# Antibody Fv variants against thioredoxin-like protein YdfQ

Target, thioredoxin-like protein YdfQ from Bacillales: MKKVHELTTIKMTEEFLQNHALSFLFVSRPDCSVCHAVLPKLRELLDKYPQIHLGHIDASKVEEVAEKFLIFTVPIMLLMIEGKEYIREDRFVRFDQLEEKLDQIYEMYTE

Starting Fv: VH: QVQLVQSGAEVKKPGASVKVSCKAFGYNFTTLFIHWVRQAPGQGLEWVGWITPKYGKTNYAQKFQGRVTMTRDTSISTAYMELSRLRSDDTAVYYCARFNPLYGAYDIWGQGTMVTVSS VL: DIQMTQSPSSVSASVGDRVTIACRASESIGDLLNWYQQRPGKAPQLLIYAADTLESGVPSRFSGSGSGTDFTLTINSLQPEDFATYYCQQQLGPYATFGGGTKLEIK

Co-folded model of the target and the binder:
């Protein structure tokens, strides 16, 4: 299962993005049943991509993420490449479609 | 003690502009979106747009694109909405509201600013 | 663009009555549906979020239900302070959409 980095401040989040060229952010809240259902599937998918690092942000603890990443609802899943957003998925994520997007981007970036 | 306090009522002529202020108290102004919502007399709520206080990013309803400008001054915790080329059908109460992403909703509303456009 | 359709547009009721208000989204919004109460001459106030969760301080006579496209707000045993206009609202993406409102009047 893909390792989850807990990002508990906006500064940790910014450092995570600086330290990992390919960063995947999972933004949730504690009482979100959809968030709990999505995270295991996301971790399984991301195992395919060794250079993608998974960070989790609790939006109730790190309020700044809403403005920084334009978040209107949780869960939100973001692929960040060198600090810039390339993929955004919400609770209606199609994991087969997400995998296709990741395959294209990962092959292009890691080559 | 969290609250949003808006500027007073305005009376304007068609073609003029109006700038409404919304001052935040009791929380860190730079952490949460400010949305603007209007309500014509006897009518429902209509979303105008939002601004991100820290970064100044904006998004406007298509109906207002080109006529509305949202700004902020973080040093005084205040958001602004300016509406130009006013028409009589812009007569409405204009509300600012804080968007809370934990709820996906507007958890705090200003008291409203009546803008009347008449010749 | 997600459209919100609210019904009825108005309803007359007496203190103690049970009232149900409907809201329909033009496409699925999951449970991301909010209800606001607006008393005459006042700003709206958040009543219910996530379709069925009461905001802090909201009396238990209010309840919300639904998911997907069809949602309801129910008020049990109406009180004098409940005569107001009620709005549903969605915020799935970067813009908000409100229902047209339901005015609850004293009979």
């Amino acid at each position: 299962m893909k390792k989850v980095h807990e990002l508990t401040t906006i500064k940790m989040t910014e450092e995570f993005l600086q330290n990992h060229a390919l960063s995947f952010l999972f933004v949730s809240r504690p009482d979100c049943s959809v968030c709990h259902a999505v995270l295991p599937k996301l971790r399984e998918l991301l195992d395919k991509y060794p250079q993608i690092h998974l960070g989790h942000i609790d939006a109730s603890k790190v309020e700044e993420v809403a403005e920084k990443f334009l978040i209107f609802t949780v869960p939100i899943m973001l692929l960040m490449i060198e600090g810039k957003e390339y993929i955004r998925e919400d609770r209606f994520v199609r994991f087969d479609q997400l995998e296709e997007k990741l395959d294209q981007i990962y092959e292009m970036y890691t080559e | 003690q969290v609250q949003l306090v808006q500027s007073g009522a305005e009376v304007k002529k068609p073609g003029a502009s109006v700038k409404v202020s919304c001052k935040a108290f009791g929380y860190n102004f730079t952490t949460l979106f400010i949305h603007w919502v209007r309500q014509a007399p006897g009518q429902g709520l209509e979303w105008v747009g939002w601004i991100t206080p820290k970064y100044g990013k904006t998004n406007y309803a298509q109906k207002f694109q080109g006529r509305v400008t949202m700004t902020r001054d973080t040093s005084i915790s205040t958001a602004y909405m300016e509406l130009s080329r006013l028409r009589s059908d812009d007569t409405a109460v204009y509300y600012c509201a804080r968007f809370n992403p934990l709820y996906g909703a507007y958890d705090i509303w200003g008291q409203g600013t009546m803008v009347t456009v008449s010749s | 663009d997600i459209q919100m359709t609210q019904s009825p547009s108005s309803v007359s009721a007496s203190v103690g009555d049970r009232v149900t208000i409907a809201c329909r989204a033009s496409e699925s919004i999951g449970d991301l549906l909010n209800w606001y109460q607006q008393r005459p001459g006042k700003a709206p106030q958040l009543l219910i979020y996530a379709a069925d969760t009461l905001e802090s301080g909201v009396p238990s006579r209010f309840s919300g239900s639904g998911s997907g496209t069809d949602f309801t707000l129910t008020i049990n045993s109406l009180q004098p302070e409940d005569f107001a206009t009620y709005y549903c609202q969605q915020q799935l993406g970067p813009y908000a959409t409100f229902g047209g409102g339901t005015k609850l009047e004293i009979k």

All structures and changes in binding are computational predictions, unconfirmed by measurement.

## H:N100→A

Given H:N100→A, the candidate is expected to fall short of the starting Fv in binding the target. (H: and L: mark the heavy and light chains, target residues have no prefix, and each chain is numbered sequentially.) H:N100, in CDR-H3, has no consistent target contact, yet the alanine variant cannot be placed confidently. Contacts do not explain this; asparagine may help shape the loop. The starting Fv remains the parent sequence, the best design so far.

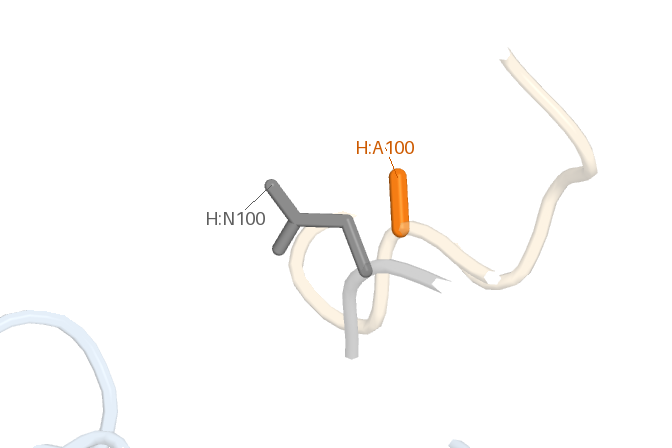
H:N100→A, with the old side chain gray and the new one orange; target residues, blue in close-ups, are too distant to appear here. These views use one predicted model apiece and draw its polar contacts as dashes; a bond that most other predictions lack is treated as absent in the text.

## H:F33→W

For H:F33→W, we'd expect binding on par with the parent sequence's. This CDR-H1 phenylalanine lies against A66, E67, L70 and F72, and tryptophan covers the same patch. The larger ring apparently fits without adding anything useful, so H:F33 stays.

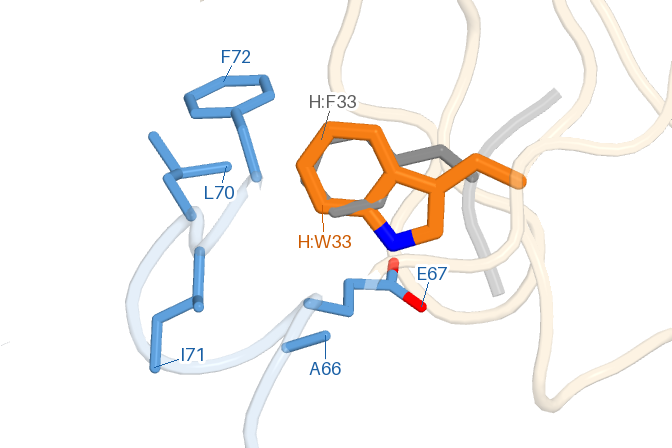
H:F33→W beside target A66, E67, L70, I71 and F72.

## L:Q91→Y

The predicted effect of L:Q91→Y on affinity is detrimental. The CDR-L3 glutamine only grazes F72, and the tyrosine variant has no reliable binding geometry. An aromatic partner for F72 is chemically plausible, but a rigid ring may not fit here. The swap is dropped.

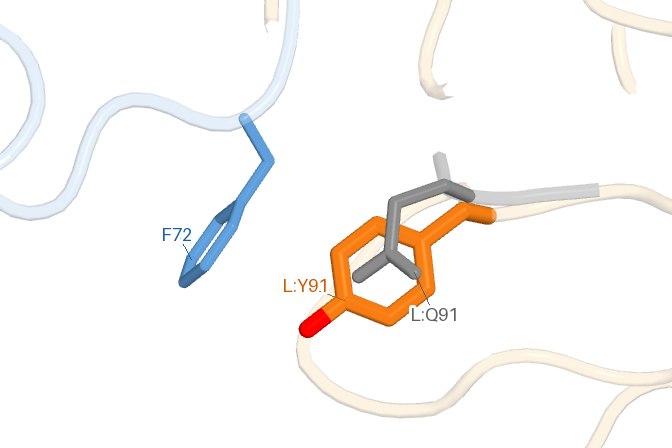
L:Q91→Y beside target F72.

## H:L102→G

Following H:L102→G, the modelled complex shows impaired binding. This CDR-H3 leucine rests against R29, A59 and S60 and makes a backbone hydrogen bond to R29. The candidate's placement is uncertain, but glycine removes the packing side chain and probably loosens the loop. Leucine stays.

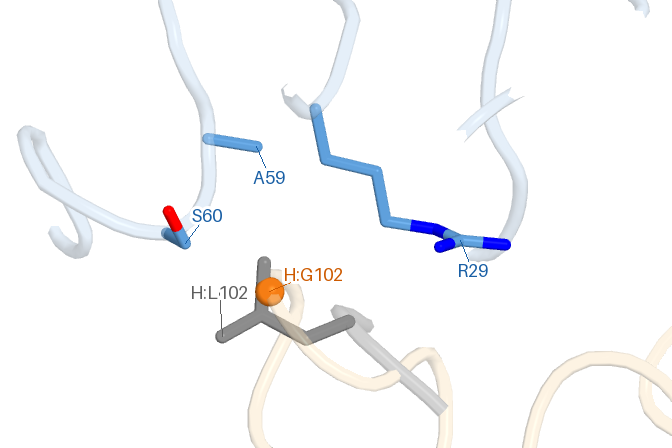
H:L102→G with target R29, A59 and S60.

## H:T30→K and L:I29→W

Following H:T30→K and L:I29→W, the Fv is predicted to bind more weakly. H:T30 in CDR-H1 brushes E67, and L:I29 in CDR-L1 brushes F92. No dependable model shows lysine pairing with the acid or tryptophan with the ring. Either swap could be responsible, and neither is kept.

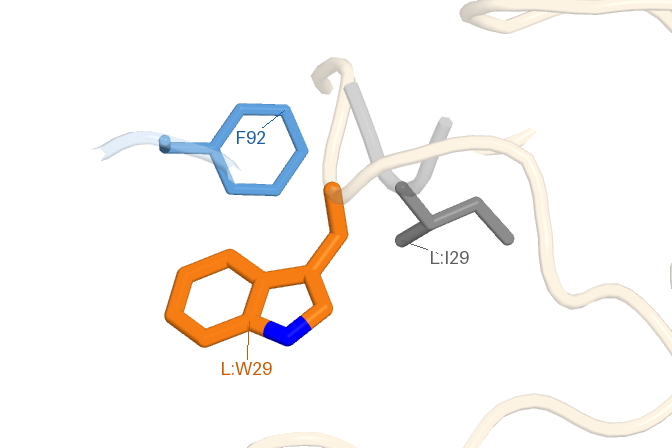
L:I29→W near target F92, with the candidate laid onto the parent's pose.

## L:L32→F

According to the prediction, L:L32→F makes the binder worse at holding the target. The CDR-L1 leucine sits against T73 and R91, while the phenylalanine variant's contacts are unresolved. A broad, flat ring may crowd this space, and the parent sequence stands.

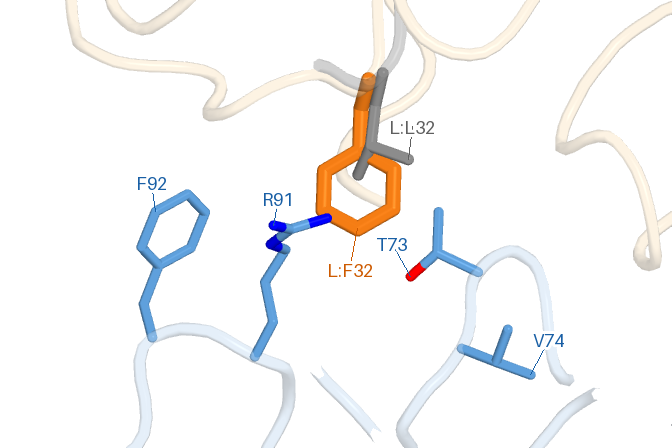
L:L32→F with target T73, V74, R91 and F92.

## H:P53→R and L:Q91→M

Given H:P53→R and L:Q91→M, the candidate is expected to roughly equal the parent sequence in binding. In CDR-H2, arginine skims E67 just as proline does. Methionine, flexible and nonpolar, turns glutamine's glancing contact with F72 into closer packing. The pair brings no net gain and is set aside.

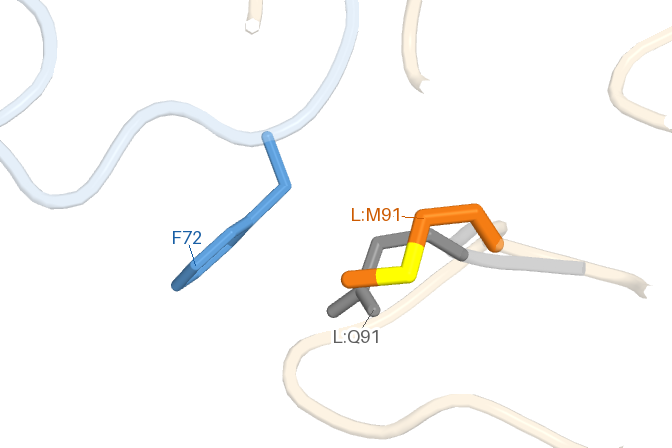
L:Q91→M beside target F72.

## H:F33→Y and L:L32→M

With H:F33→Y and L:L32→M, we'd expect weaker binding than the parent sequence's. Tyrosine adds a hydroxyl to the ring facing A66, E67, L70 and F72, while methionine replaces the branched side chain against T73 and R91. Burying that hydroxyl could be costly, but the complex is uncertain and neither swap is tested alone. Both are dropped.

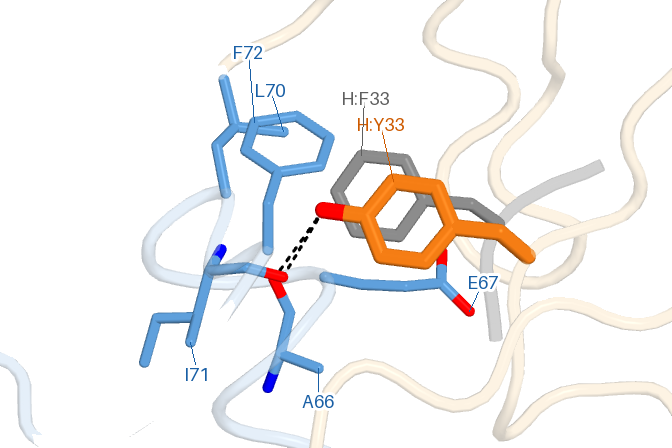
H:F33→Y beside target A66, E67, L70, I71 and F72.

## H:T31→R

The computed effect of H:T31→R on affinity is unfavorable. The CDR-H1 threonine leans on E63, in an acidic helical stretch that might seem to suit arginine. No trustworthy arrangement emerges for the variant, so perhaps the added length outweighs any charge attraction. Threonine stays.

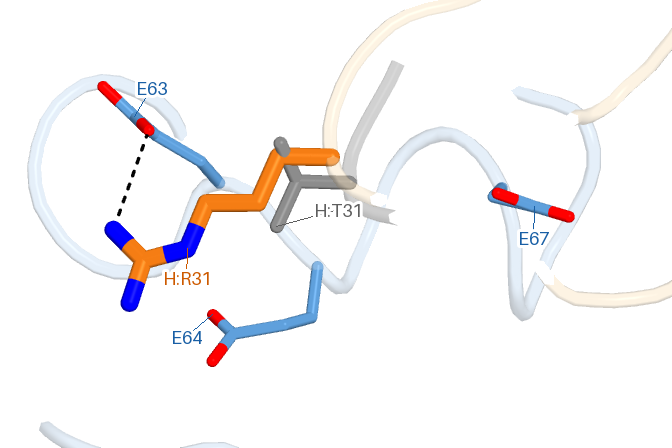
H:T31→R near target E63, E64 and E67.

## L:L92→W

After L:L92→W, the complex shows poorer predicted binding. The CDR-L3 leucine makes a hydrophobic contact with target F92, whereas the tryptophan variant cannot be positioned with confidence. Since tryptophan is also hydrophobic, size or shape is the likelier problem. The swap is not kept.

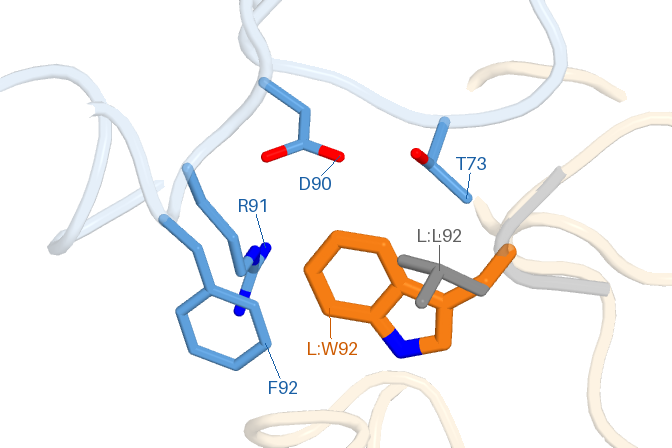
L:L92→W with target T73, D90, R91 and F92.

## H:K57→W

Following H:K57→W, the Fv is predicted to bind far more strongly. Both side chains reach from CDR-H2 to L70, but a broad indole plausibly covers that nonpolar residue better than a flexible, charged lysine does.

Contacts also shift elsewhere. H:L32 gains a backbone hydrogen bond to E67, and H:Y103 settles against R29. Meanwhile, E67 loses its hydrogen bond with H:T52 and its backbone hydrogen bond with H:Y55. Some of the benefit may therefore come from how the whole Fv sits. This candidate becomes the parent sequence.

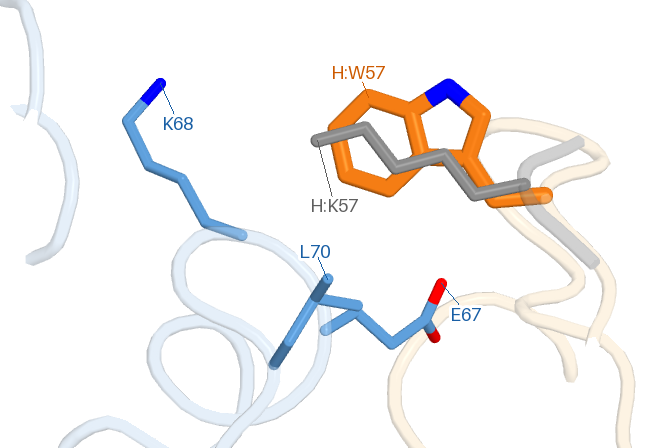
H:K57→W with target E67, K68 and L70.

## L:L32→D and L:Q91→A

According to the prediction, L:L32→D with L:Q91→A makes the binder far worse at holding the target. Aspartate trades leucine's packing for a hydrogen bond to T73 and a salt bridge with R91. L:Q91 lies against F72 in the current parent, but alanine only grazes F72 and T73.

The heavy chain also loses the H:L32 backbone bond to E67, the H:L102 contact with A59 and the H:Y103 contact with R29. The new polar bonds apparently cannot repay these losses and the cost of stripping water from aspartate. Neither swap is kept.

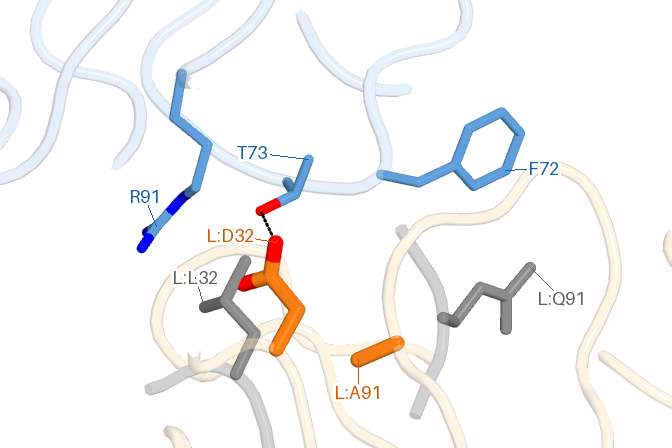
L:L32→D and L:Q91→A with target F72, T73 and R91.

## H:L32→H

Given H:L32→H, the candidate is expected to surpass the parent sequence in binding. Leucine and histidine make the same backbone hydrogen bond from CDR-H1 to E67, so the contacts leave the gain unexplained. A more polar side chain may suit the acidic surroundings. The swap joins H:K57→W in the parent sequence.

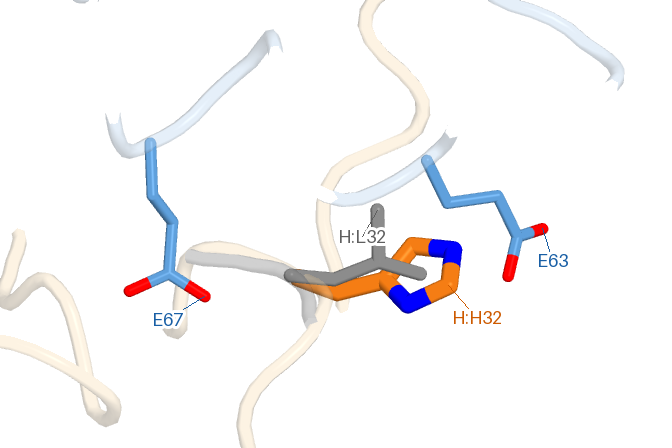
H:L32→H near target E63 and E67.

## L:G30→Y and L:G93→M

For L:G30→Y with L:G93→M, we'd expect much weaker binding than the parent sequence's. In CDR-L1, tyrosine rests on F92, where glycine only skims R91 and F92. In CDR-L3, methionine makes no lasting contact, where glycine brushes F72.

Across the interface, H:T31 and H:H32 lose their backbone hydrogen bonds to E67, and H:Y103 leaves R29. Replacing one or both glycines may reshape the light-chain loops and shift the heavy chain on the target. Both glycines stay.

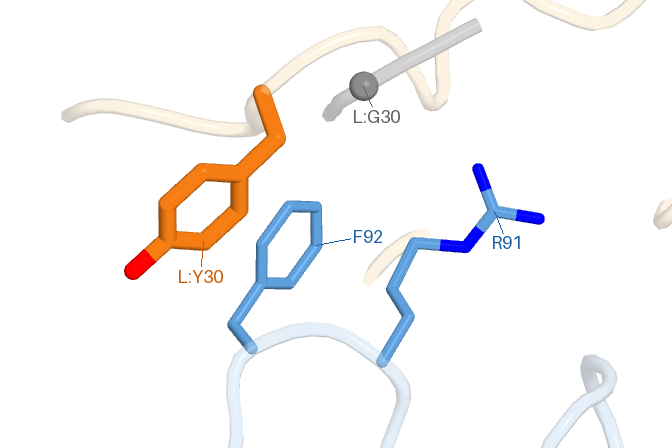
L:G30→Y near target R91 and F92.

## H:P101→K

The predicted effect of H:P101→K on affinity is severely detrimental. This CDR-H3 proline nestles against A66, and the lysine variant yields no credible placement. A long, charged side chain is probably hard to accommodate here. The parent sequence is unchanged.

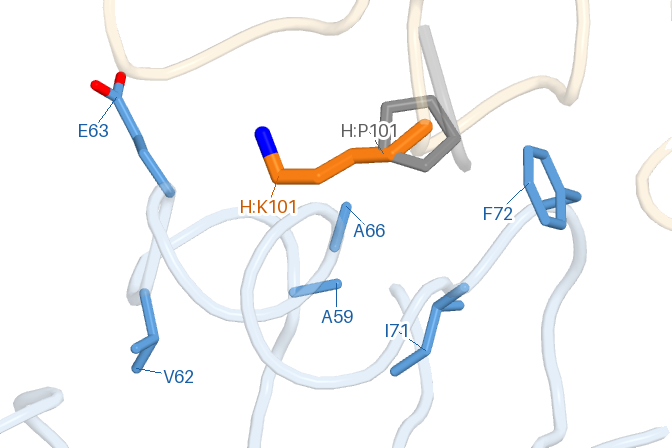
H:P101→K among target A59, V62, E63, A66, I71 and F72.

## H:P101→S and L:L32→V

Following H:P101→S and L:L32→V, the modelled complex shows improved binding. In place of proline's contact with A66, serine lies against I71, hydrogen-bonds to its backbone and forms a backbone-to-backbone hydrogen bond with T73. Valine preserves leucine's contacts with T73 and R91, and H:Y103 gains a hydrogen bond to target D31.

Small, polar and free of proline's ring constraint, serine plausibly lets CDR-H3 pair with the target loop. Neither swap is tested alone, however, so the gain belongs to the pair. Both are carried forward.

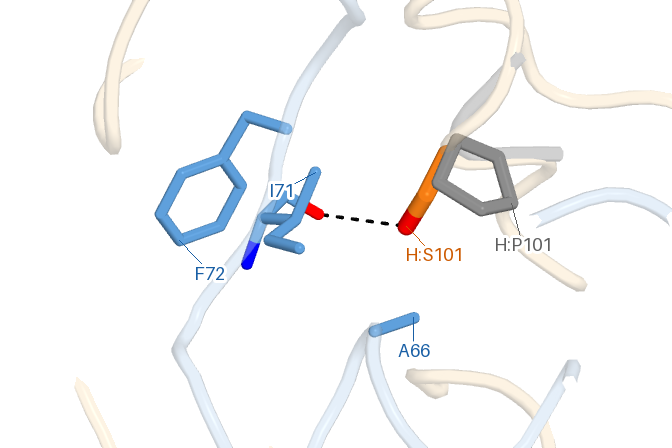
H:P101→S with target A66, I71 and F72.

## H:L32→H, H:K57→W, H:P101→S and L:L32→V together

The best design overall combines these swaps. Its interface is modelled with confidence, and it is predicted to bind far better than the starting Fv.

Final Fv: VH: QVQLVQSGAEVKKPGASVKVSCKAFGYNFTTHFIHWVRQAPGQGLEWVGWITPKYGWTNYAQKFQGRVTMTRDTSISTAYMELSRLRSDDTAVYYCARFNSLYGAYDIWGQGTMVTVSS VL: DIQMTQSPSSVSASVGDRVTIACRASESIGDVLNWYQQRPGKAPQLLIYAADTLESGVPSRFSGSGSGTDFTLTINSLQPEDFATYYCQQQLGPYATFGGGTKLEIK

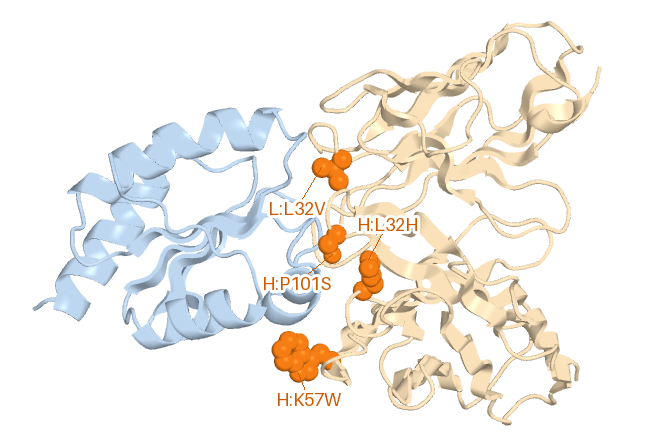
The whole final complex, with the target pale blue, the binder pale orange and side chains that differ from the start as orange spheres.

## What YdfQ wants from a binder

The predictions favor aromatic cover over L70 and F72. H:F33 and H:W50 meet both, H:W57 meets L70, and H:F99 meets F72 alongside L:Q91 and L:P94. Tryptophan at H:57 is the largest predicted gain from a single swap.

On the acidic helix, the models favor close packing and backbone hydrogen bonds, which link H:T31, H:H32 and H:K54 to E67. Histidine is preferred to leucine at H:32. In CDR-H3, the favored design has a small polar residue at H:101 for I71 and T73, leucine at H:102 against R29, A59 and S60, and tyrosine at H:103 reaching R29 and D31.

On the light chain, the predictions favor compact aliphatic residues at L:32, against T73 and R91, and at L:92, against F92. The acidic L:D31 supplies a salt bridge to R91.

They argue against aromatic bulk at L:32, L:91 and L:92, long positive side chains at H:31 and H:101, trimming H:N100 or H:L102, and enlarging L:G30 and L:G93 together. A new local contact, even a salt bridge, can accompany much weaker predicted binding when contacts elsewhere are lost, so judge each swap across the whole interface.